A minibinder on the ribosome maturation factor RimM, one substitution at a time

The target is RimM, a ribosome maturation factor from Bacteroidales, a protein that helps assemble the small ribosomal subunit. The sequence used may be only one domain of it. The binder is a helical miniprotein of 66 residues. Everything said here about structure or binding comes from computer prediction; nothing has been measured at the bench.

Target: MILKSSVFPIGQVNKPHGVNGEMSFSFTSDIFDREAVPYFVFEIQGILVPFFLEEYRFKGSTTGLLKLEGVTTEEQARGFYGLTIYLPKKFLEKVETAEIELDYFAGFSLVDAEKGLLGVISEVDQTTENVLFVIPTKDDELLIPAGEEYIEDIDHEKKIIYVRLPEGLLDL

Starting design: QPYVLSEDSYQIAVQLYELARAGQIDRAIAYFREQAEDIDDIRDYAVLARLFLALLREARERERRQ

This is the structural model for those sequences.
């Protein structure tokens, strides 16, 4: 059984589209596309019911067309008018971890506990097995490992990452 | 591609159908809500939930015609 406390809303169904059970929908989050989620959840007659995605496509930045498994007629699609689209909260945990660690840190200042300001991260290099902060210098680039063991704190408002690097790391 | 319920989920479907046939809709609702807590397979749950909703719809249709 799917509990109401285990889901969160991401949009709603607007209207049927055509005669084969396709429907238009609007959304406030594109997490369903980024995570390639297998199903949406709807509340029907007091019961949270999963419906597996057959296909969907975007029509605008916050709108799309949706095809659900087992919804094959306009009459069936009409039963979804105005229903809120839910996702299980467990889908958030995967996205939150991956997204925050990658592109988000471009533009942050990197400050070392002993050496002070190292510079501004221009990009996050992921071409190797190790994720690296890339900081331009006047002659070259400084490559700083983005390992969790080195990060002491992150100020998201001021866009600062505080690190404590091993003393010999920067001499390479 | 017909999805095949597990044996336990199939027995739940049979019981729901029998309760609905007997006109015992409140008991069918209580039975579904109780059994749904123990369904671990999300596809089995999806099938049983949709079957249950179809049975409710048909029962309400019969009441309106009377």
């Amino acid at each position: 059984m799917i509990l109401k406390s285990s889901v969160f809303p991401i949009g709603q169904v607007n209207k049927p589209h055509g005669v084969n059970g396709e429907m238009s929908f609007s959304f406030t989050s594109d997490i369903f596309d980024r995570e390639a989620v297998p199903y949406f959840v709807f509340e029907i007659q007091g019961i949270l019911v999963p419906f597996f995605l057959e296909e969907y496509r975007f029509k605008g930045s916050t709108t799309g067309l949706l095809k659900l498994e087992g919804v094959t007629t306009e009459e069936q699609a009409r039963g979804f008018y105005g229903l809120t689209i839910y996702l299980p909260k467990k889908f958030l945990e995967k996205v939150e971890t991956a997204e925050i660690e990658l592109d988000y840190f471009a533009g942050f200042s990197l400050v070392d506990a002993e050496k002070g300001l190292l510079g501004v991260i221009s990009e996050v290099d992921q071409t190797t097995e190790n994720v690296l902060f890339v900081i331009p210098t006047k002659d070259d680039e400084l490559l700083i490992p983005a390992g969790e063991e080195y990060i002491e704190d992150i100020d998201h408002e001021k866009k600062i990452i505080y690190v404590r690097l091993p003393e010999g790391l920067l001499d390479l | 591609q017909p999805y095949v319920l597990s044996e336990d989920s199939y027995q739940i479907a049979v019981q729901l159908y029998e309760l609905a046939r007997a006109g015992q809709i409140d008991r069918a609702i209580a039975y579904f809500r109780e059994q749904a807590e123990d369904i671990d397979d999300i596809r089995d749950y999806a099938v049983l939930a949709r079957l249950f909703l179809a049975l409710l719809r048909e029962a309400r249709e019969r009441e309106r015609r009377q």

The site on the target is mostly greasy. Its strands offer Y39, I44 and the run I47, L48, V49, P50, F51, F52. Loops around them add M1, I2, Q45, G46 and the acidic E69.

The binder meets this surface with helices 2 and 3. In helix 2, F32 packs on the target's I47, and A36 packs on M1 while its backbone hydrogen-bonds to M1's backbone. In helix 3, I42, Y45 and A46 all reach P50, R43 forms a salt bridge with E69, and A49, R50, F52 and L53 continue along the strands. This design is the first running best.

Step 1. The substitution is A to V at position 46, in helix 3, where the small alanine packs on the target's P50. Binding-wise, the A46V variant is predicted to be badly impaired. The model finds no reliable placement for the complex, so there are no new contacts to read. Valine's extra bulk may not fit so close to the strand. The running best stays as it was.

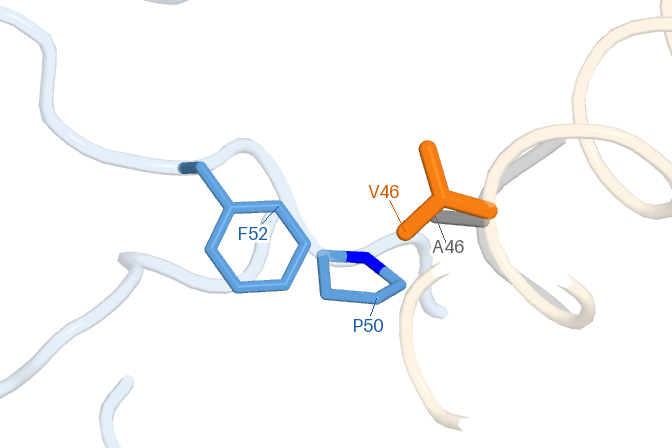
A to V at position 46, with the old side chain in gray, the new one in orange and the target's P50 and F52 in blue. Throughout, dashed lines are the polar contacts of just the one model drawn; the description keeps to bonds found in a majority of the models.

Step 2. Position 46 is tried again, now A to K, replacing the same small contact with P50. Were the binder to take on A46K, the predicted result would be a large loss of binding. Again no trustworthy pose emerges. Lysine is long and charged, and a greasy patch around P50 probably offers it little. The starting design remains the running best.

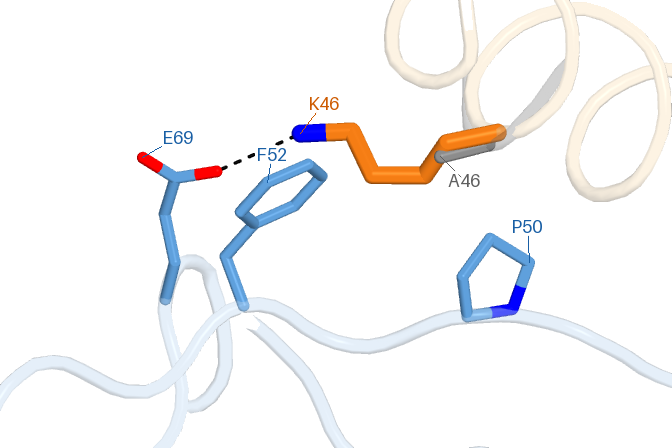
A to K at position 46, near the target's P50, F52 and E69.

Step 3. Four substitutions arrive together: A to T at 36, R to H at 43, A to P at 46 and L to F at 53. The old residues touch M1 (A36), F52 and E69 (R43), P50 (A46), and I44 and Q45 (L53). Upon this change, the complex is predicted to form less readily. The pose shifts. F53 gains a wide set of hydrophobic contacts, including V49, F51 and F80, but H43 has no steady contact and I42 loses Y39 and P50. Losing the salt bridge to E69 may contribute, though the four effects cannot be separated. Nothing is carried forward.

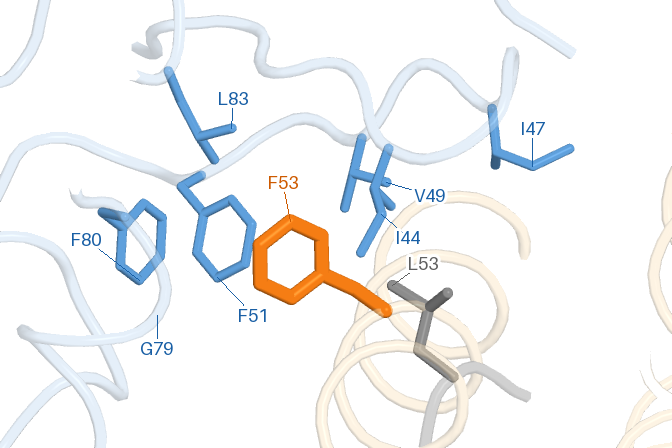
L to F at position 53, with the target's I44, I47, V49, F51, G79, F80 and L83.

Step 4. Here L to P at position 53 is examined, alone, in helix 3 where leucine packs on the target's I44 and Q45. Binding to the target is predicted to be diminished by it. P53 keeps both contacts, and Y45 even gains a hydrogen bond to the backbone of I2, while I42 lets go of P50. The contacts explain little; proline is generally a poor fit inside a helix, which may be the cost. The running best is unchanged.

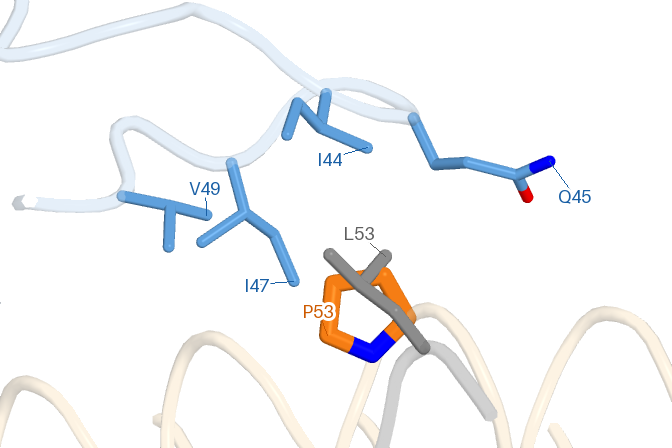
L to P at position 53, beside the target's I44, Q45, I47 and V49.

Step 5. The substitutions are E to D at 37, Y to E at 45, R to L at 50 and L to I at 56. E37 and L56 make only marginal contact, with M1 and Q45. Y45 packs on M1, I2 and P50 and hydrogen-bonds to the backbone of L48; R50 packs on F51 and hydrogen-bonds to the backbone of E69. With all four in place, predicted binding falls. E45 still reaches M1 and I2 but loses P50, and L50 packs on V49 and F51. Leucine cannot replace arginine's hydrogen bond, one plausible cost among four entangled changes. The set is dropped.

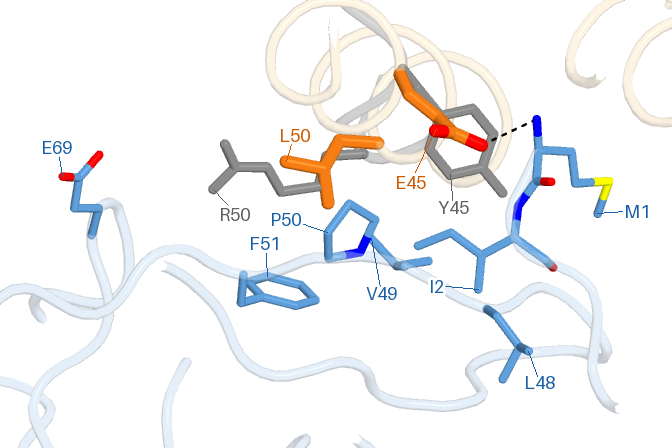
Y to E at position 45 and R to L at position 50, with the target's M1, I2, L48, V49, P50, F51 and E69.

Step 6. Now F to V at 32, R to M at 43, R to Y at 50 and L to T at 53 are combined. They replace the packing on I47, the salt bridge to E69, the contacts with F51 and E69's backbone, and the packing on I44 and Q45. The combination is likely, relative to the running best, strongly detrimental to binding the target. No dependable pose is predicted, so the contacts cannot say why. Removing both arginines discards positive charge near E69, which may matter. The starting design still leads.

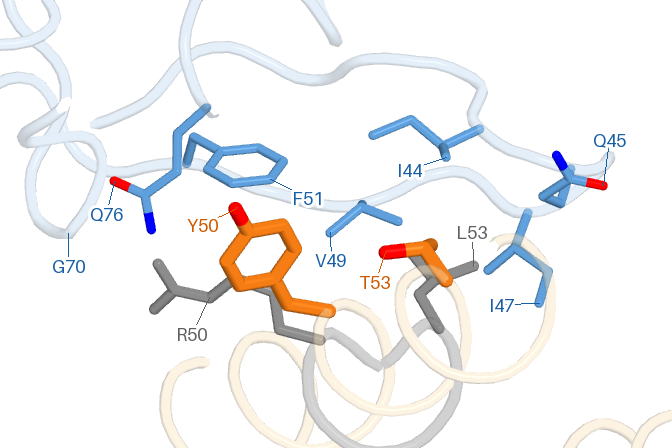
R to Y at position 50 and L to T at position 53, with the target's I44, Q45, I47, V49, F51, G70 and Q76.

Step 7. A single substitution, L to I at position 53, swaps one greasy side chain for another of the same size over I44 and Q45. Binding-wise, the L53I variant is predicted to be essentially unchanged. I53 keeps both contacts and adds I47. Similar size and polarity probably account for the similar result. The running best stays in place.

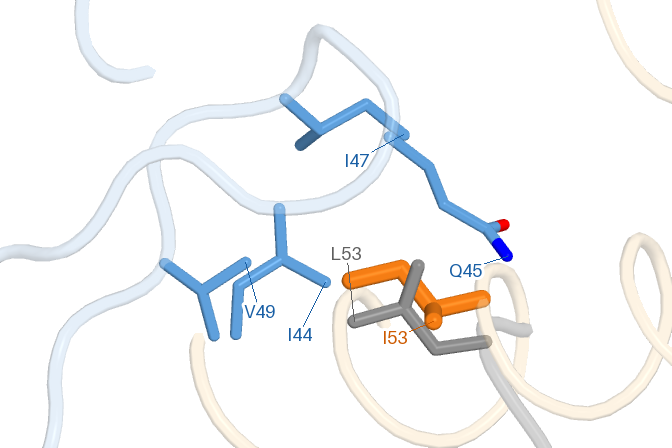
L to I at position 53, with the target's I44, Q45, I47 and V49.

Step 8. The substitution is R to Q at position 50, where arginine packs on the target's F51 and hydrogen-bonds to the backbone of E69. Were the binder to take on R50Q, the predicted result would be an improvement in binding. Q50 still packs on F51, and its hydrogen bond moves to the backbone of P50. Nearby, A46 gains F52 and L53 gains V49. Glutamine may suit this greasy strand because it can hydrogen-bond without bringing a full charge. R50Q is carried forward, and this design becomes the running best.

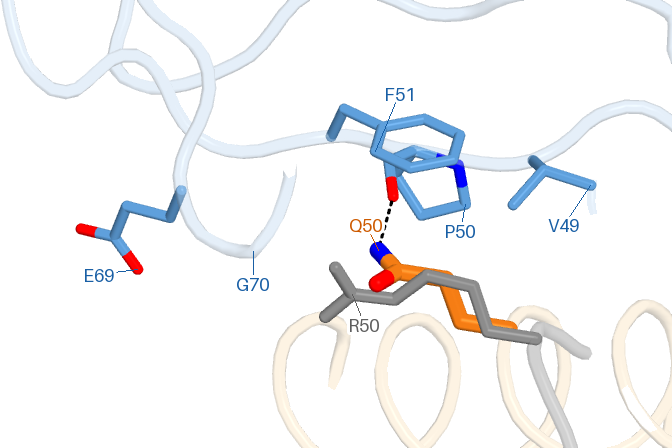
R to Q at position 50, with the target's V49, P50, F51, E69 and G70.

Step 9. Position 53 returns, now L to V, on the design carrying Q50. There leucine packs on I44, Q45, I47 and V49. Upon L53V, the complex with the target is predicted to form more readily. V53 keeps all four contacts; Y45 gains a hydrogen bond to the backbone of I2 and Q50 gains V49, while I42 loses P50. Perhaps a slightly smaller greasy side chain sits better here, though the contacts barely show it. L53V is carried forward into a new running best.

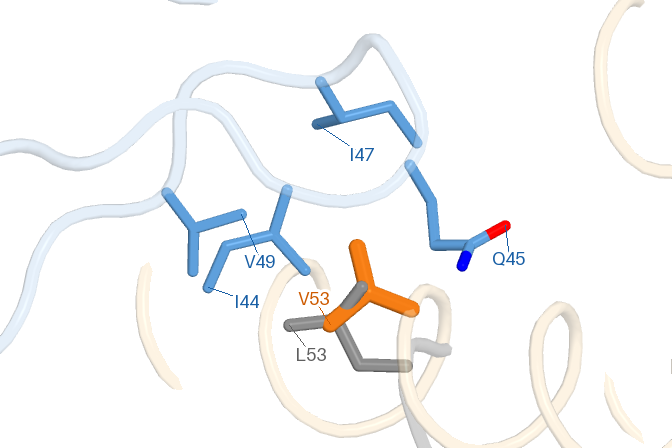
L to V at position 53, with the target's I44, Q45, I47 and V49.

Step 10. Here F to Y at 32, A to L at 36, I to F at 42 and A to M at 49 are examined together. The old residues pack on I47 (F32), M1 (A36), Y39 and F52 (I42) and V49 (A49). Binding to the target is predicted to be diminished by the set. Y32 has no steady contact, L36 keeps its packing but not its backbone hydrogen bond, and M49 moves to I47. F42 does gain P50. Three of the changes add considerable bulk, which may crowd the interface, but no single one can be blamed. The running best holds.

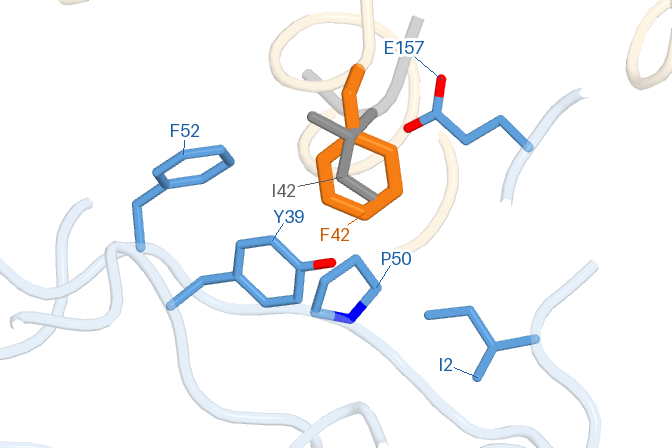
I to F at position 42, with the target's I2, Y39, P50, F52 and E157.

Step 11. The substitutions are R to P at 33, A to G at 36, Y to E at 45 and A to D at 46. R33 and A36 sit against M1, Y45 spans M1, I2 and P50 with hydrogen bonds to the backbones of I2 and L48, and A46 packs on P50 and F52. With these in place, predicted binding drops steeply. No reliable pose remains. Two acidic side chains now face a greasy surface, a likely handicap, though the group cannot be untangled. None is kept.

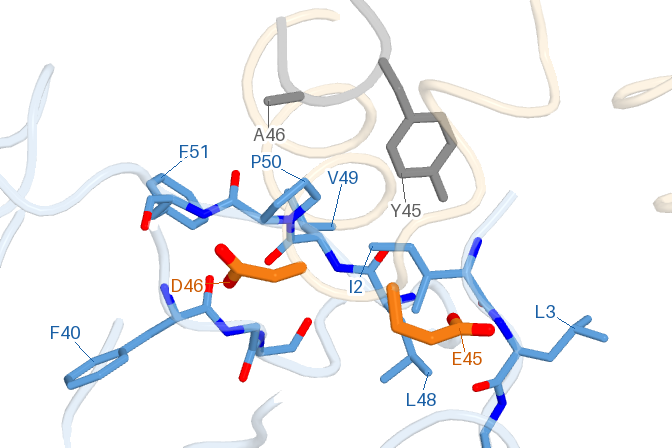
Y to E at position 45 and A to D at position 46, laid onto the earlier design's pose, with target residues including I2, L48, P50 and F51.

Step 12. One substitution, R to Y at position 33 in helix 2, replaces an arginine that packs on the target's M1. R33Y is likely, relative to the running best, neutral for binding the target. Y33 still packs on M1 and adds a hydrogen bond to the backbone of G46. An aromatic ring can cover M1 about as well as arginine's long chain, which may be why little changes. The variant is not carried forward.

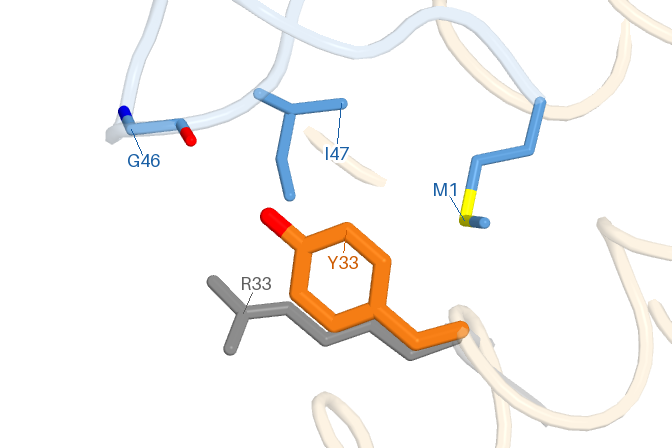
R to Y at position 33, with the target's M1, G46 and I47.

Step 13. R to Y at 33 comes back alongside R to A at 21, F to Y at 52 and R to K at 60. R21 has no steady contact, R33 packs on M1, F52 packs on I47, and R60 hydrogen-bonds to Q45. Binding-wise, this four-part variant is predicted to be improved. Y33 now packs on both M1 and I47, Y52 keeps I47, K60 keeps Q45, and I42 regains P50. Y45, however, loses its two backbone hydrogen bonds. Since R33Y alone was neutral, the gain must involve the other changes or the combination, and the contacts do not settle which. All four are carried forward into a new running best.

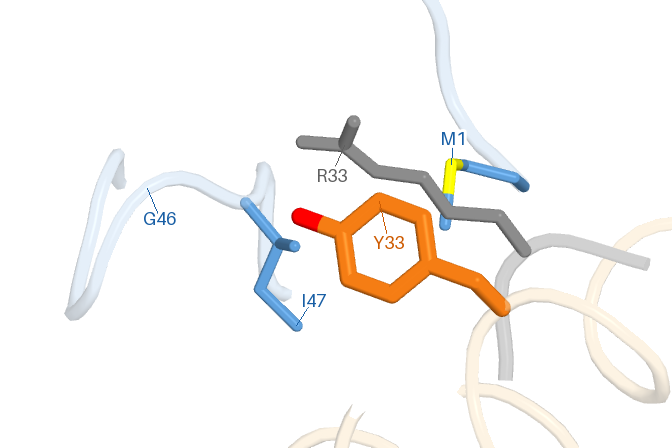
R to Y at position 33 in the four-part variant, with the target's M1, G46 and I47.

Step 14. Y to D at 45, A to V at 46, Q to L at 50 and R to K at 57 are tried together. Y45 packs on M1, I2 and P50; A46 on P50 and F52; Q50 on F51, with a hydrogen bond to the backbone of P50; R57 only grazes Q45. Were the binder to take on all four, the predicted result would be a large loss of binding. The model gives no dependable pose. A46V alone was just as damaging on the starting design, so its added bulk may be enough to explain this. The running best is kept.

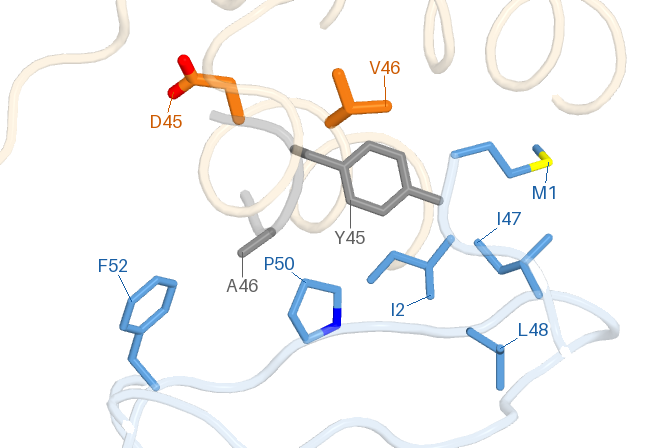
Y to D at position 45 and A to V at position 46, laid onto the earlier design's pose, with the target's M1, I2, I47, L48, P50 and F52.

Step 15. The substitutions are E to Q at 37, D to E at 38, R to M at 57 and K to R at 60. E37 and R57 make only faint contact, with M1 and Q45; D38 has none that lasts; K60 hydrogen-bonds to Q45. Upon this change, the complex is predicted to form about as readily. M57 now packs on Q45, and R60 keeps the hydrogen bond. These positions lie at the margin of the interface, which probably explains the small effect. The running best is not replaced.

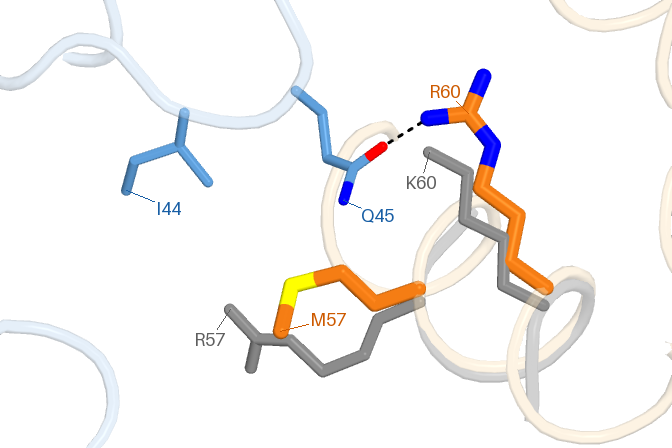
R to M at position 57 and K to R at position 60, with the target's I44 and Q45.

Step 16. Here L to G at position 56 is examined, near the end of the contact stretch in helix 3, where leucine packs on the target's Q45. Binding to the target is predicted to be diminished by it. G56 hardly reaches Q45, F32 loses M1, V53 loses I47 and K60 loses its hydrogen bond, although Y52 gains one to the backbone of Q45. Glycine has no side chain to fill the space leucine held, a likely reason. The running best stands.

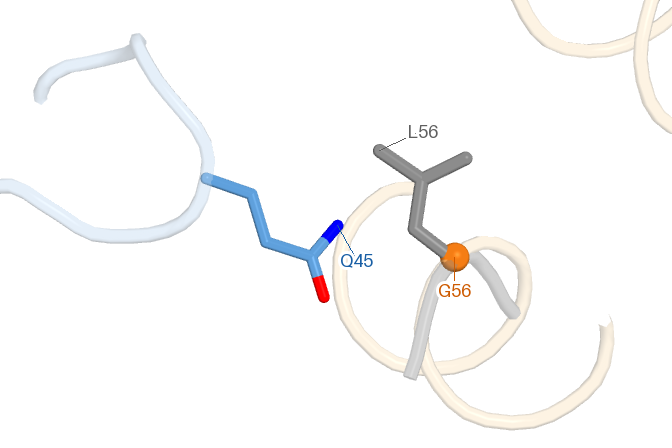
L to G at position 56, with the target's Q45.

The overall best is therefore the design from step 13. It differs from the start by R21A, R33Y, R50Q, F52Y, L53V and R60K, and is predicted to bind far better than the starting design.

Final design: QPYVLSEDSYQIAVQLYELAAAGQIDRAIAYFYEQAEDIDDIRDYAVLAQLYVALLREAKERERRQ

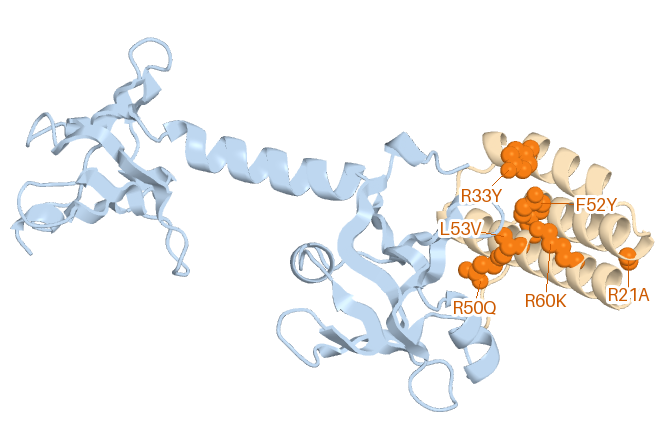
The whole complex, with the target in pale blue, the binder in pale orange and the side chains that differ from the start as orange spheres.

What does this target want from a binder? The predictions favor a snug, mostly greasy helix 3 laid along the strand from I47 to F52, with helix 2 covering M1 and I47.

Position 46 calls for a small side chain: alanine packs on P50 and F52, and valine or lysine alone is predicted to be ruinous. Position 53 favors a modest greasy residue, with valine ahead of leucine, isoleucine about equal to leucine, and proline worse. Position 50 favors glutamine, uncharged yet able to hydrogen-bond to P50's backbone; leucine and tyrosine appeared there only in losing groups. Position 56 needs a side chain with bulk, since glycine costs binding.

Other lessons are less certain because the changes came bundled. Keeping Y45 against M1, I2 and P50 looks wise, as every set that made it acidic lost. So does keeping R43 paired with E69, and A36 small beside M1. Position 33 accepts tyrosine in place of arginine, and position 60 seems content with lysine or arginine, either of which can hydrogen-bond to Q45. Above all, the predictions advise against bulk or charge at position 46, and against trading away several central contacts at once.